The target is a DUF1573 domain-containing protein from Bacteroidota.

Target sequence: MKYRKVNHIFTFLLVLLITGCSHHRTENTKEAAIPDTSHALPYITFEQQAIDLGRIVEGETAGVTFHFKNTGKANLIIKDVQASCGCTIPKWDKEPVPSDEEGSIQVFFNTTGRTGLQNKSVRIISNAANNEVILAVTAEVIPQN

Starting minibinder, the first template: PLYLKRTYETDDITIEVYEDDDGNVTRLYGYNDSTGKRVYNMTTNPSEEEVEEIVEIMIEILA

This is the structural model for those sequences.
């Protein structure tokens, strides 16, 4: 777990590049760091963007997991996850997701005081090329009596 | 049908992990006996690490 924060492979590459640029110190006053090509951005691809919990009983908290993959070429960072109401609690990992790696976002919905058909949305804000993705959770909340 | 695979217990909280006929974990169910709170999670064959993460979240919700 802590070893992920000390992935010096990335740091080594950046240091090497900086050293190379520093070696031309008298030639150019501006940094020559050009962003990667258009394919260098991360891209977040969800297995499902809408999940139906089916019928659930009022008073319970119901959770669901949205699985995704970083199908882009750079590290994916989820900056924020915004729920449509306070009854919805998103949980996500703040750590970067490397290219071709998978991740998940857990969403928990508190059903207290909410019966009938429920449709909740969750907005995923990231550094991906598709930097805003909307997820939906639906359920039919049945009164407990 | 779902089959109880494993339980996690702490204080008054119990988290039950259920699997289907194929051995895939598909549901977790949790309750706190002292408060009456209940929570469940619907999932699709999570890894063992993902199960542990979900369990921790459910315990926080139930506390």
């Amino acid at each position: 777990m802590k070893y992920r924060k000390v992935n010096h492979i990335f740091t080594f590459l950046l240091v090497l590049l900086i050293t190379g640029c520093s070696h031309h110190r008298t030639e150019n006053t501006k940094e020559a760091a050009i962003p990667d090509t258009s394919h260098a951005l991360p891209y977040i691809t969800f297995e499902q963007q809408a999940i139906d919990l089916g019928r659930i009983v009022e008073g319970e908290t119901a959770g669901v997991t949205f699985h995704f993959k970083n199908t882009g070429k750079a590290n994916l960072i989820i900056k924020d996850v915004q729920a449509s109401c306070g009854c919805t609690i998103p949980k996500w990992d703040k750590e970067p997701v490397p290219s071709d790696e998978e991740g998940s976002i857990q969403v928990f919905f508190n059903t207290t005081g909410r019966t009938g058909l429920q449709n909740k949305s969750v907005r995923i804000i990231s550094n991906a090329a598709n930097n805003e993705v909307i997820l939906a959770v639906t359920a039919e909340v049945i009164p407990q009596n | 049908p779902l089959y109880l695979k494993r339980t996690y217990e702490t204080d008054d909280i119990t988290i039950e992990v259920y699997e289907d006929d194929d051995g895939n974990v598909t549901r977790l169910y949790g309750y706190n006996d002292s408060t009456g709170k209940r929570v469940y999670n619907m999932t699709t064959n999570p890894s063992e690490e993902e199960v542990e993460e979900i369990v921790e979240i459910m315990i926080e919700i139930l506390a």

All structures and binding effects described here come from computation rather than measurement.

## Trial 1

Should R6E+D21E+Y40I be considered a gain-of-binding variant?

Prediction: No, binding is about neutral, and the template stays. On binder strand 4, Ile40 loses Tyr40's contact with target Ile56 but still touches Ala62 and keeps the backbone hydrogen bonds to Thr61 and Gly63. That strand pairing may matter more than the ring. Binder positions 6 and 21 make no lasting contact.

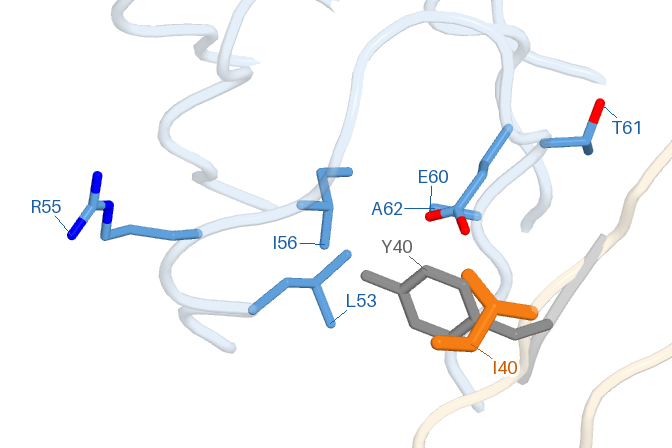
Y40I near target Ile56, Thr61 and Ala62, with the old side chain gray, the new one orange and target residues blue. Throughout, dashed lines are the polar contacts of just the one model drawn; the discussion ignores those that don't recur across predictions.

## Trial 2

Only variants that improve binding fit the budget. Does M42E+I57L qualify?

Prediction: It doesn't; modelled binding goes down. In the template, Met42 rests against target Leu53, and Ile57 against target Lys91, Gln106 and Phe108. The variant cannot be placed reliably. A charge beside leucine or a reshaped helix side chain could each be responsible.

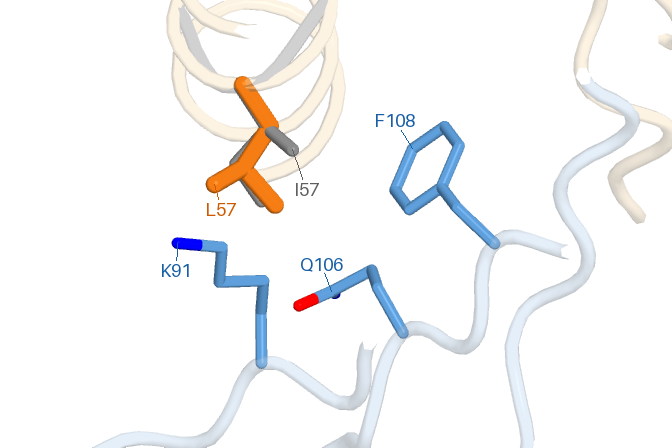
I57L, overlaid on the template's pose, near target Lys91, Gln106 and Phe108.

## Trial 3

Suppose someone swaps in T43L+E60D. Would that be an upgrade for binding?

Prediction: No, more of a wash. The binder's shorter Asp60 loses the salt bridge to target Lys91, while position 43 still only grazes target Thr65. New contacts, from binder Asn41 to target Val64 and binder Ile57 to target Pro90, may compensate.

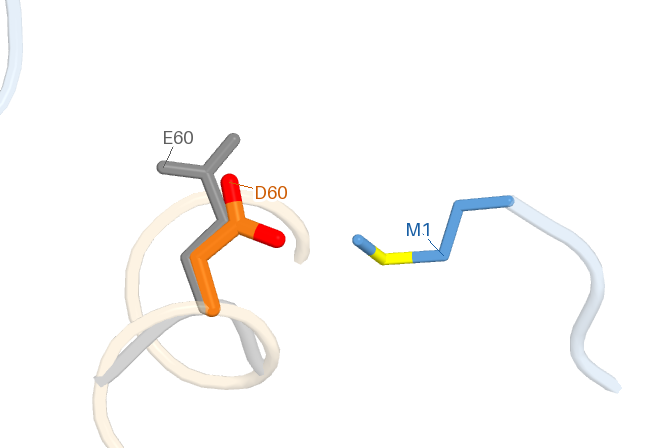
E60D, with the template overlaid on the new pose and target Met1 drawn.

## Trial 4

Does E50N+M58R count as a gain-of-binding variant?

Prediction: No, it is expected to lose binding. The template's Glu50 hydrogen-bonds to target His67, and its Met58 lies against target Phe108. No dependable pose emerges, but a weaker partner for histidine or a charge on a hydrophobic patch could explain the loss.

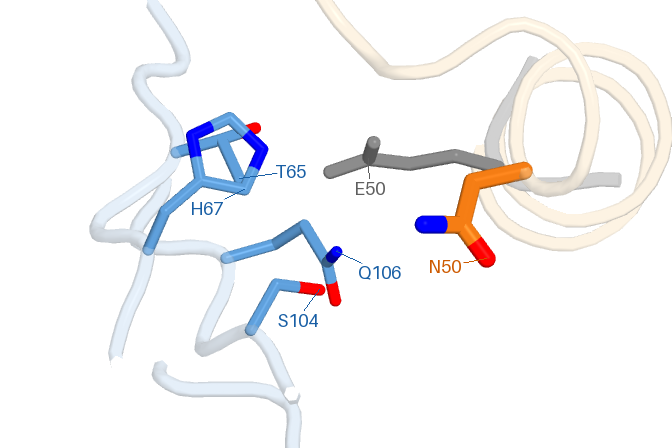
E50N, overlaid on the template's pose, near target Thr65 and His67.

## Trial 5

With a budget only for better binders, does V39I+E50K+I57A qualify?

Prediction: It doesn't; computed binding falls, and the pose is uncertain. The template's Val39 and Ile57 both touch target Phe108. Alanine at 57 would remove hydrophobic bulk, and lysine at 50 replaces the acidic partner of target His67, but no single edit can be blamed.

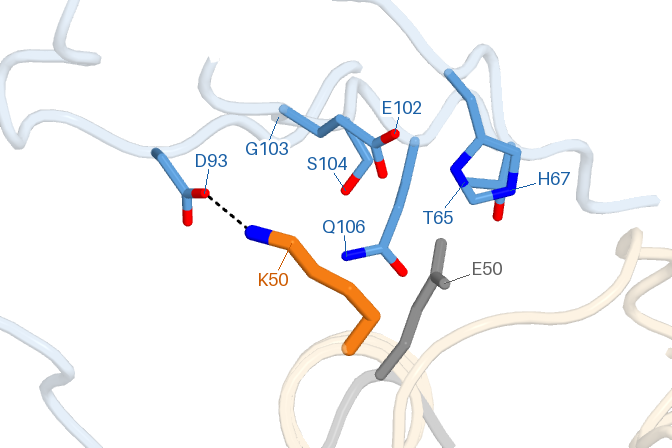
E50K near target His67, Asp93 and Glu102.

## Trial 6

Would swapping in R38Y+V39L+M42I upgrade binding?

Prediction: No, a downgrade, with no trustworthy pose. On the template's strand 4, Arg38 forms a salt bridge with target Glu60, Val39 meets target Thr61 and Phe108, and Met42 meets target Leu53. Removing the charge while reshaping both hydrophobic side chains may unsettle the strand.

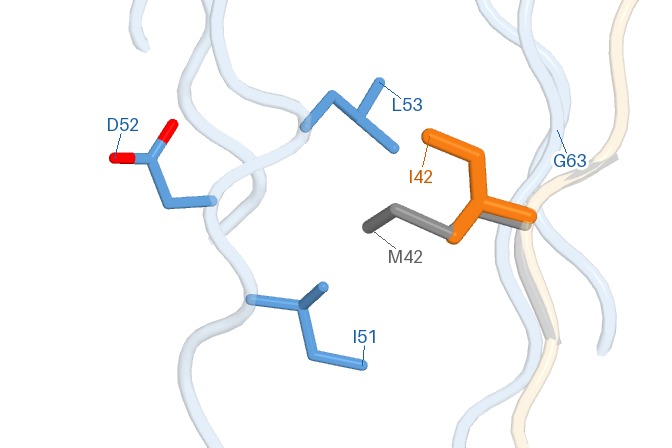
M42I, overlaid on the template's pose, near target Leu53 and Gly63.

## Trial 7

Should N41Y+E53K be considered a gain-of-binding variant?

Prediction: Yes, modelled binding rises greatly, and this becomes the template. Where binder Asn41 touches only target Gly63, Tyr41 also lies against Val64 and Phe108 and hydrogen-bonds to Val64 and Thr65. Binder Lys53 forms a salt bridge with target Asp93, where glutamate has no stable contact.

A ring with a polar tip seems suited to this mixed surface, as does a positive charge facing aspartate, though their contributions cannot be separated. Binder Arg6 also gains contact with target Asn7.

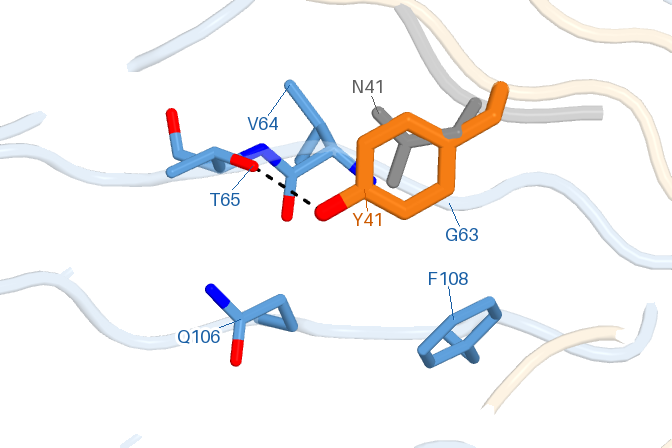
N41Y, with the earlier binder overlaid on the new pose, near target Val64, Thr65 and Phe108.

## Trial 8

If only improved binding earns funding, does K5R+I61G qualify?

Prediction: It doesn't; computed binding drops sharply. Binder position 5 keeps its backbone hydrogen bond to target His8, but Gly61 loses Ile61's contact with target Phe108. Glycine offers no side chain and may loosen the helix. Binder Arg6 also releases target Lys5 and Asn7.

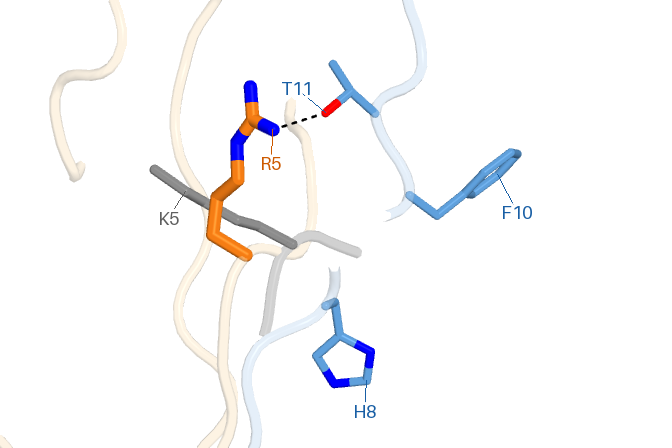
K5R near target His8, Phe10 and Thr11.

## Trial 9

Suppose someone introduces K5R+T43P. Is that an upgrade?

Prediction: No, a large downgrade. Binder position 5 loses its backbone bond to target His8, neighbouring contacts go too, and Pro43 no longer brushes target Thr65. Proline may distort the loop after strand 4, although K5R, shared with the previous trial, could also contribute.

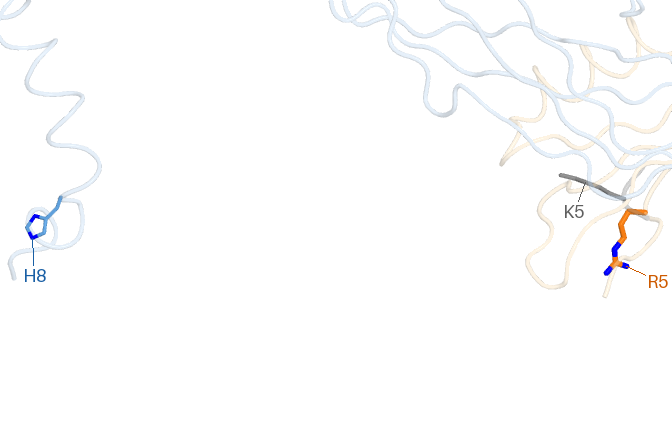
K5R near target His8.

## Trial 10

Is Y8F+V39A+E60N a gain-of-binding variant?

Prediction: No, it is expected to lose binding heavily. Binder Ala39 still touches target Thr61 but appears too short for Phe108. Binder Asn60 cannot keep the salt bridge to target Lys91, and Phe8 loses Tyr8's contacts with target Tyr3 and Lys5. Added contacts from binder Tyr40 apparently fail to compensate.

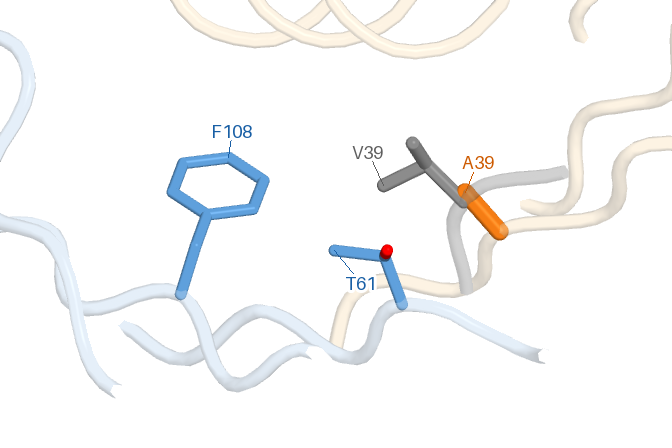
V39A near target Thr61 and Phe108.

## Trial 11

The budget covers only binding gains. Does R6F+E48S qualify?

Prediction: It doesn't; modelled binding declines. Binder Phe6 loses Arg6's hydrogen bond to target Asn7, and Ser48 loses a faint contact with target Lys5. The pose shifts and strand 1 loses backbone bonds to target Val6 and His8, which may outweigh removing a positive charge near target Lys5.

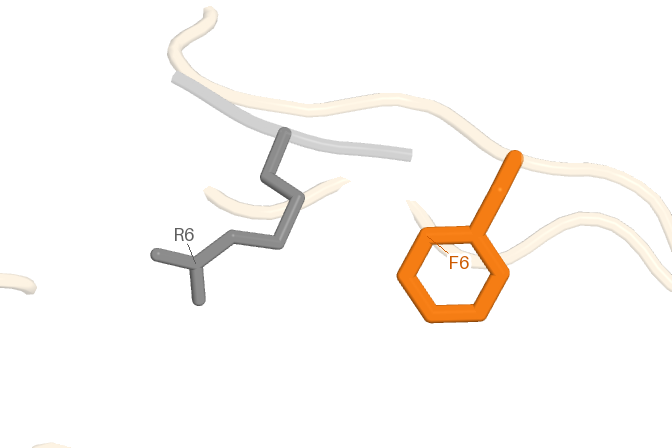
R6F, with the template overlaid on the new pose and no target residue close enough to draw.

## Trial 12

Would Y8V+R38S+I59W be an upgrade for binding?

Prediction: No, a steep downgrade. Binder Ser38 only skims target Glu60 and Thr61, losing Arg38's packing and backbone bond. Binder positions 8 and 59 both release the target's N-terminal segment, including Tyr3. The pose shifts, plausibly because several anchors go together.

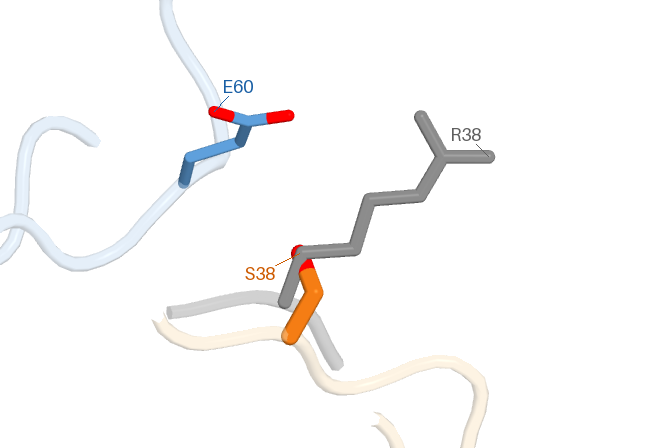
R38S near target Glu60.

## Trial 13

Should V39I+Y40H be considered a gain-of-binding variant?

Prediction: Yes, computed binding improves, and both edits join the template. Binder His40 keeps the backbone pairing and adds a hydrogen bond to target Glu60. Binder Ile39 touches target Thr61 and Phe108 as valine does, perhaps filling the space better. Binder Tyr41 also reaches target Gln106.

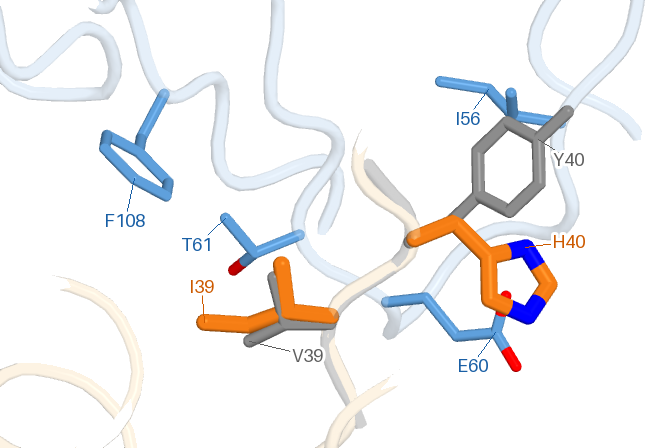
V39I+Y40H near target Glu60, Thr61 and Phe108.

## Trial 14

With funds only for stronger binding, does E50D+I54A qualify?

Prediction: It doesn't; expected binding falls steeply. Binder Asp50 keeps the charge but loses the hydrogen bond to target His67, suggesting that reach matters. Binder Ala54 gives up light contacts with target Thr65 and Gln106, and binder Tyr41 loses its bond to target Val64.

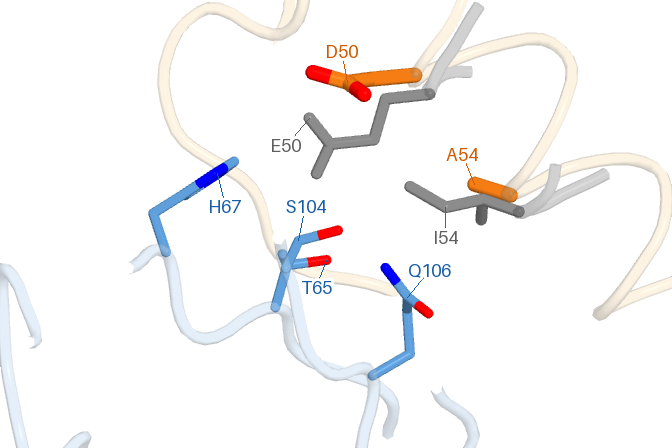
E50D+I54A near target Thr65, His67 and Gln106.

## Trial 15

Suppose someone swaps in H40L+E50Y. Would binding be upgraded?

Prediction: No, a major downgrade. Binder Leu40 keeps the backbone pairing but cannot hydrogen-bond to target Glu60. Binder Tyr50 bonds to target Thr65 and Gln106 instead of His67. The pose shifts and binder Met58 leaves target Phe108, so the new bonds may come at the expense of overall fit.

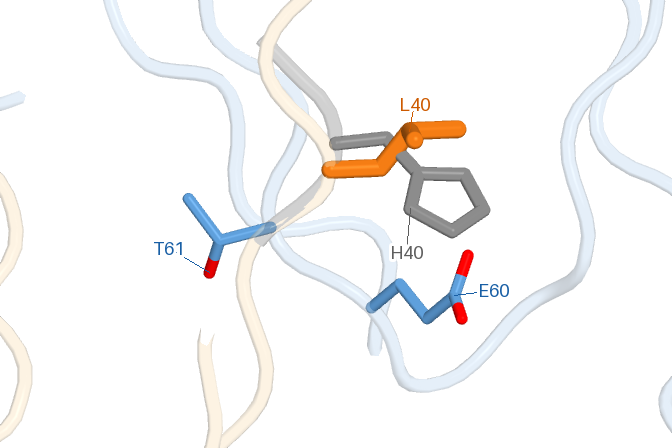
H40L near target Glu60 and Thr61.

## Trial 16

Does T44L+E50T count as a gain-of-binding variant?

Prediction: No, the modelled loss is large. Binder Thr50 loses the hydrogen bond to target His67 and merely brushes Ser104 and Gln106. Binder position 44 is peripheral before and after, so losing glutamate is the likelier cause, though it is not tested alone.

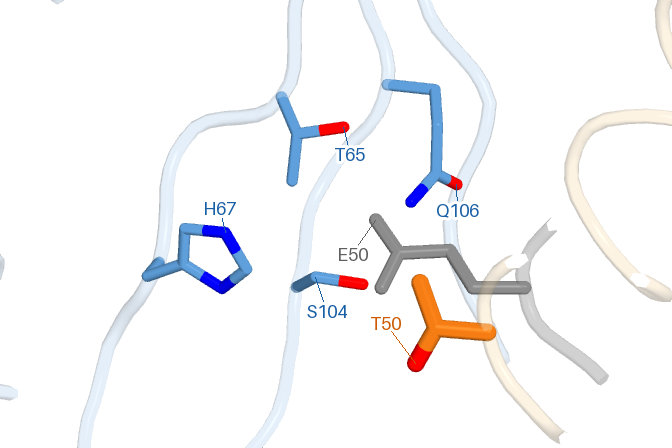
E50T near target His67, Ser104 and Gln106.

## Trial 17

Only binding improvements fit the budget. Does T10K+H40I+M42F qualify?

Prediction: It qualifies; computed binding goes up, and this becomes the template. Binder Phe42 touches target Ile56 as well as Leu53, though a backbone bond to Thr65 goes. Binder Ile40 trades histidine's hydrogen bond for packing against target Glu60 and Ala62. Broader hydrophobic coverage may explain the gain, since binder position 10 makes no lasting contact.

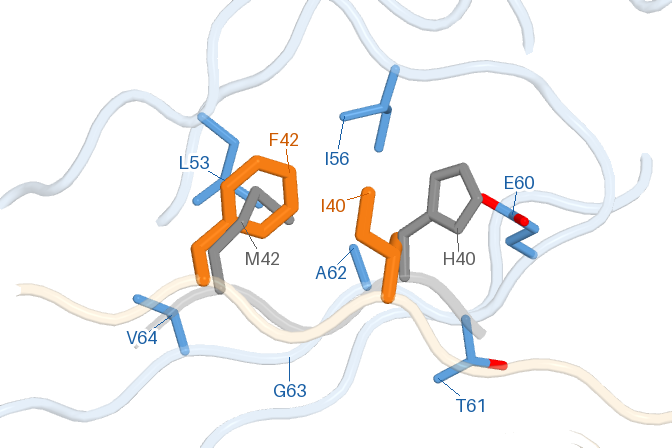
H40I+M42F near target Leu53, Ile56, Glu60 and Ala62.

## Trial 18

Would swapping in E9D+E56M be an upgrade?

Prediction: No, essentially a wash, and the template stays. Neither binder position holds a stable target contact before or after, which fits the flat result.

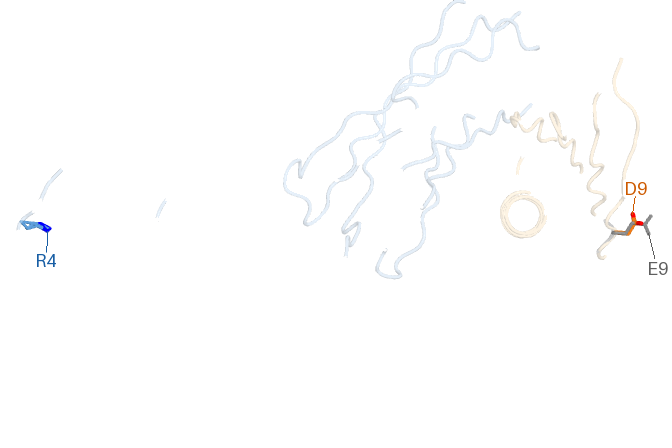
E9D near target Arg4.

## What this target wants

The best design comes from trial 17. It carries T10K+V39I+Y40I+N41Y+M42F+E53K and is predicted to bind far better than the start, with a confidently modelled interface.

Final sequence: PLYLKRTYEKDDITIEVYEDDDGNVTRLYGYNDSTGKRIIYFTTNPSEEEVEKIVEIMIEILA

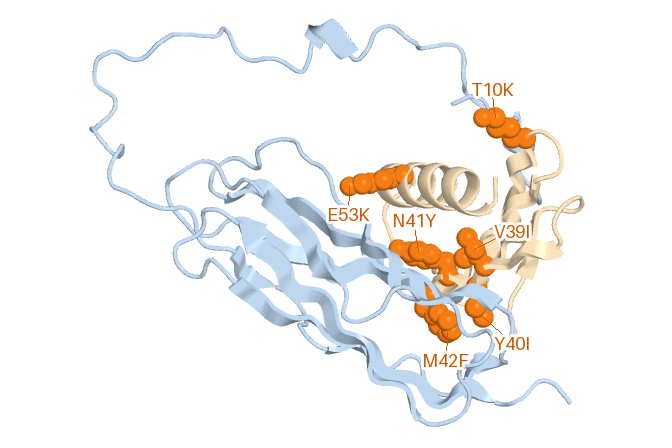
The final complex, with the target pale blue, the binder pale orange and side chains that differ from the start as orange spheres.

The predictions favor a binder strand whose backbone pairs with target Thr61 and Gly63. Along it, they favor Arg38 opposite target Glu60, branched hydrophobic residues at 39 and 40, a tyrosine at 41 that both packs and hydrogen-bonds, and an aromatic ring at 42 against target Leu53 and Ile56. Position 40 appears fairly tolerant, also accepting tyrosine and histidine.

On the binder's helix, they favor hydrophobic Ile57, Met58 and Ile61 around target Phe108, a full-length Glu50 for target His67, and a positive Lys53 for target Asp93. The salt bridge from binder Glu60 to target Lys91 looks more dispensable.

The predictions disfavor variants that shrink or charge the side chains around target Phe108, replace binder Arg38 or Glu50, or put proline at 43. Losing strand 1 contacts also accompanies several declines, although those contacts are not part of the final confident interface. Because every trial combines edits, each single-position preference remains an inference.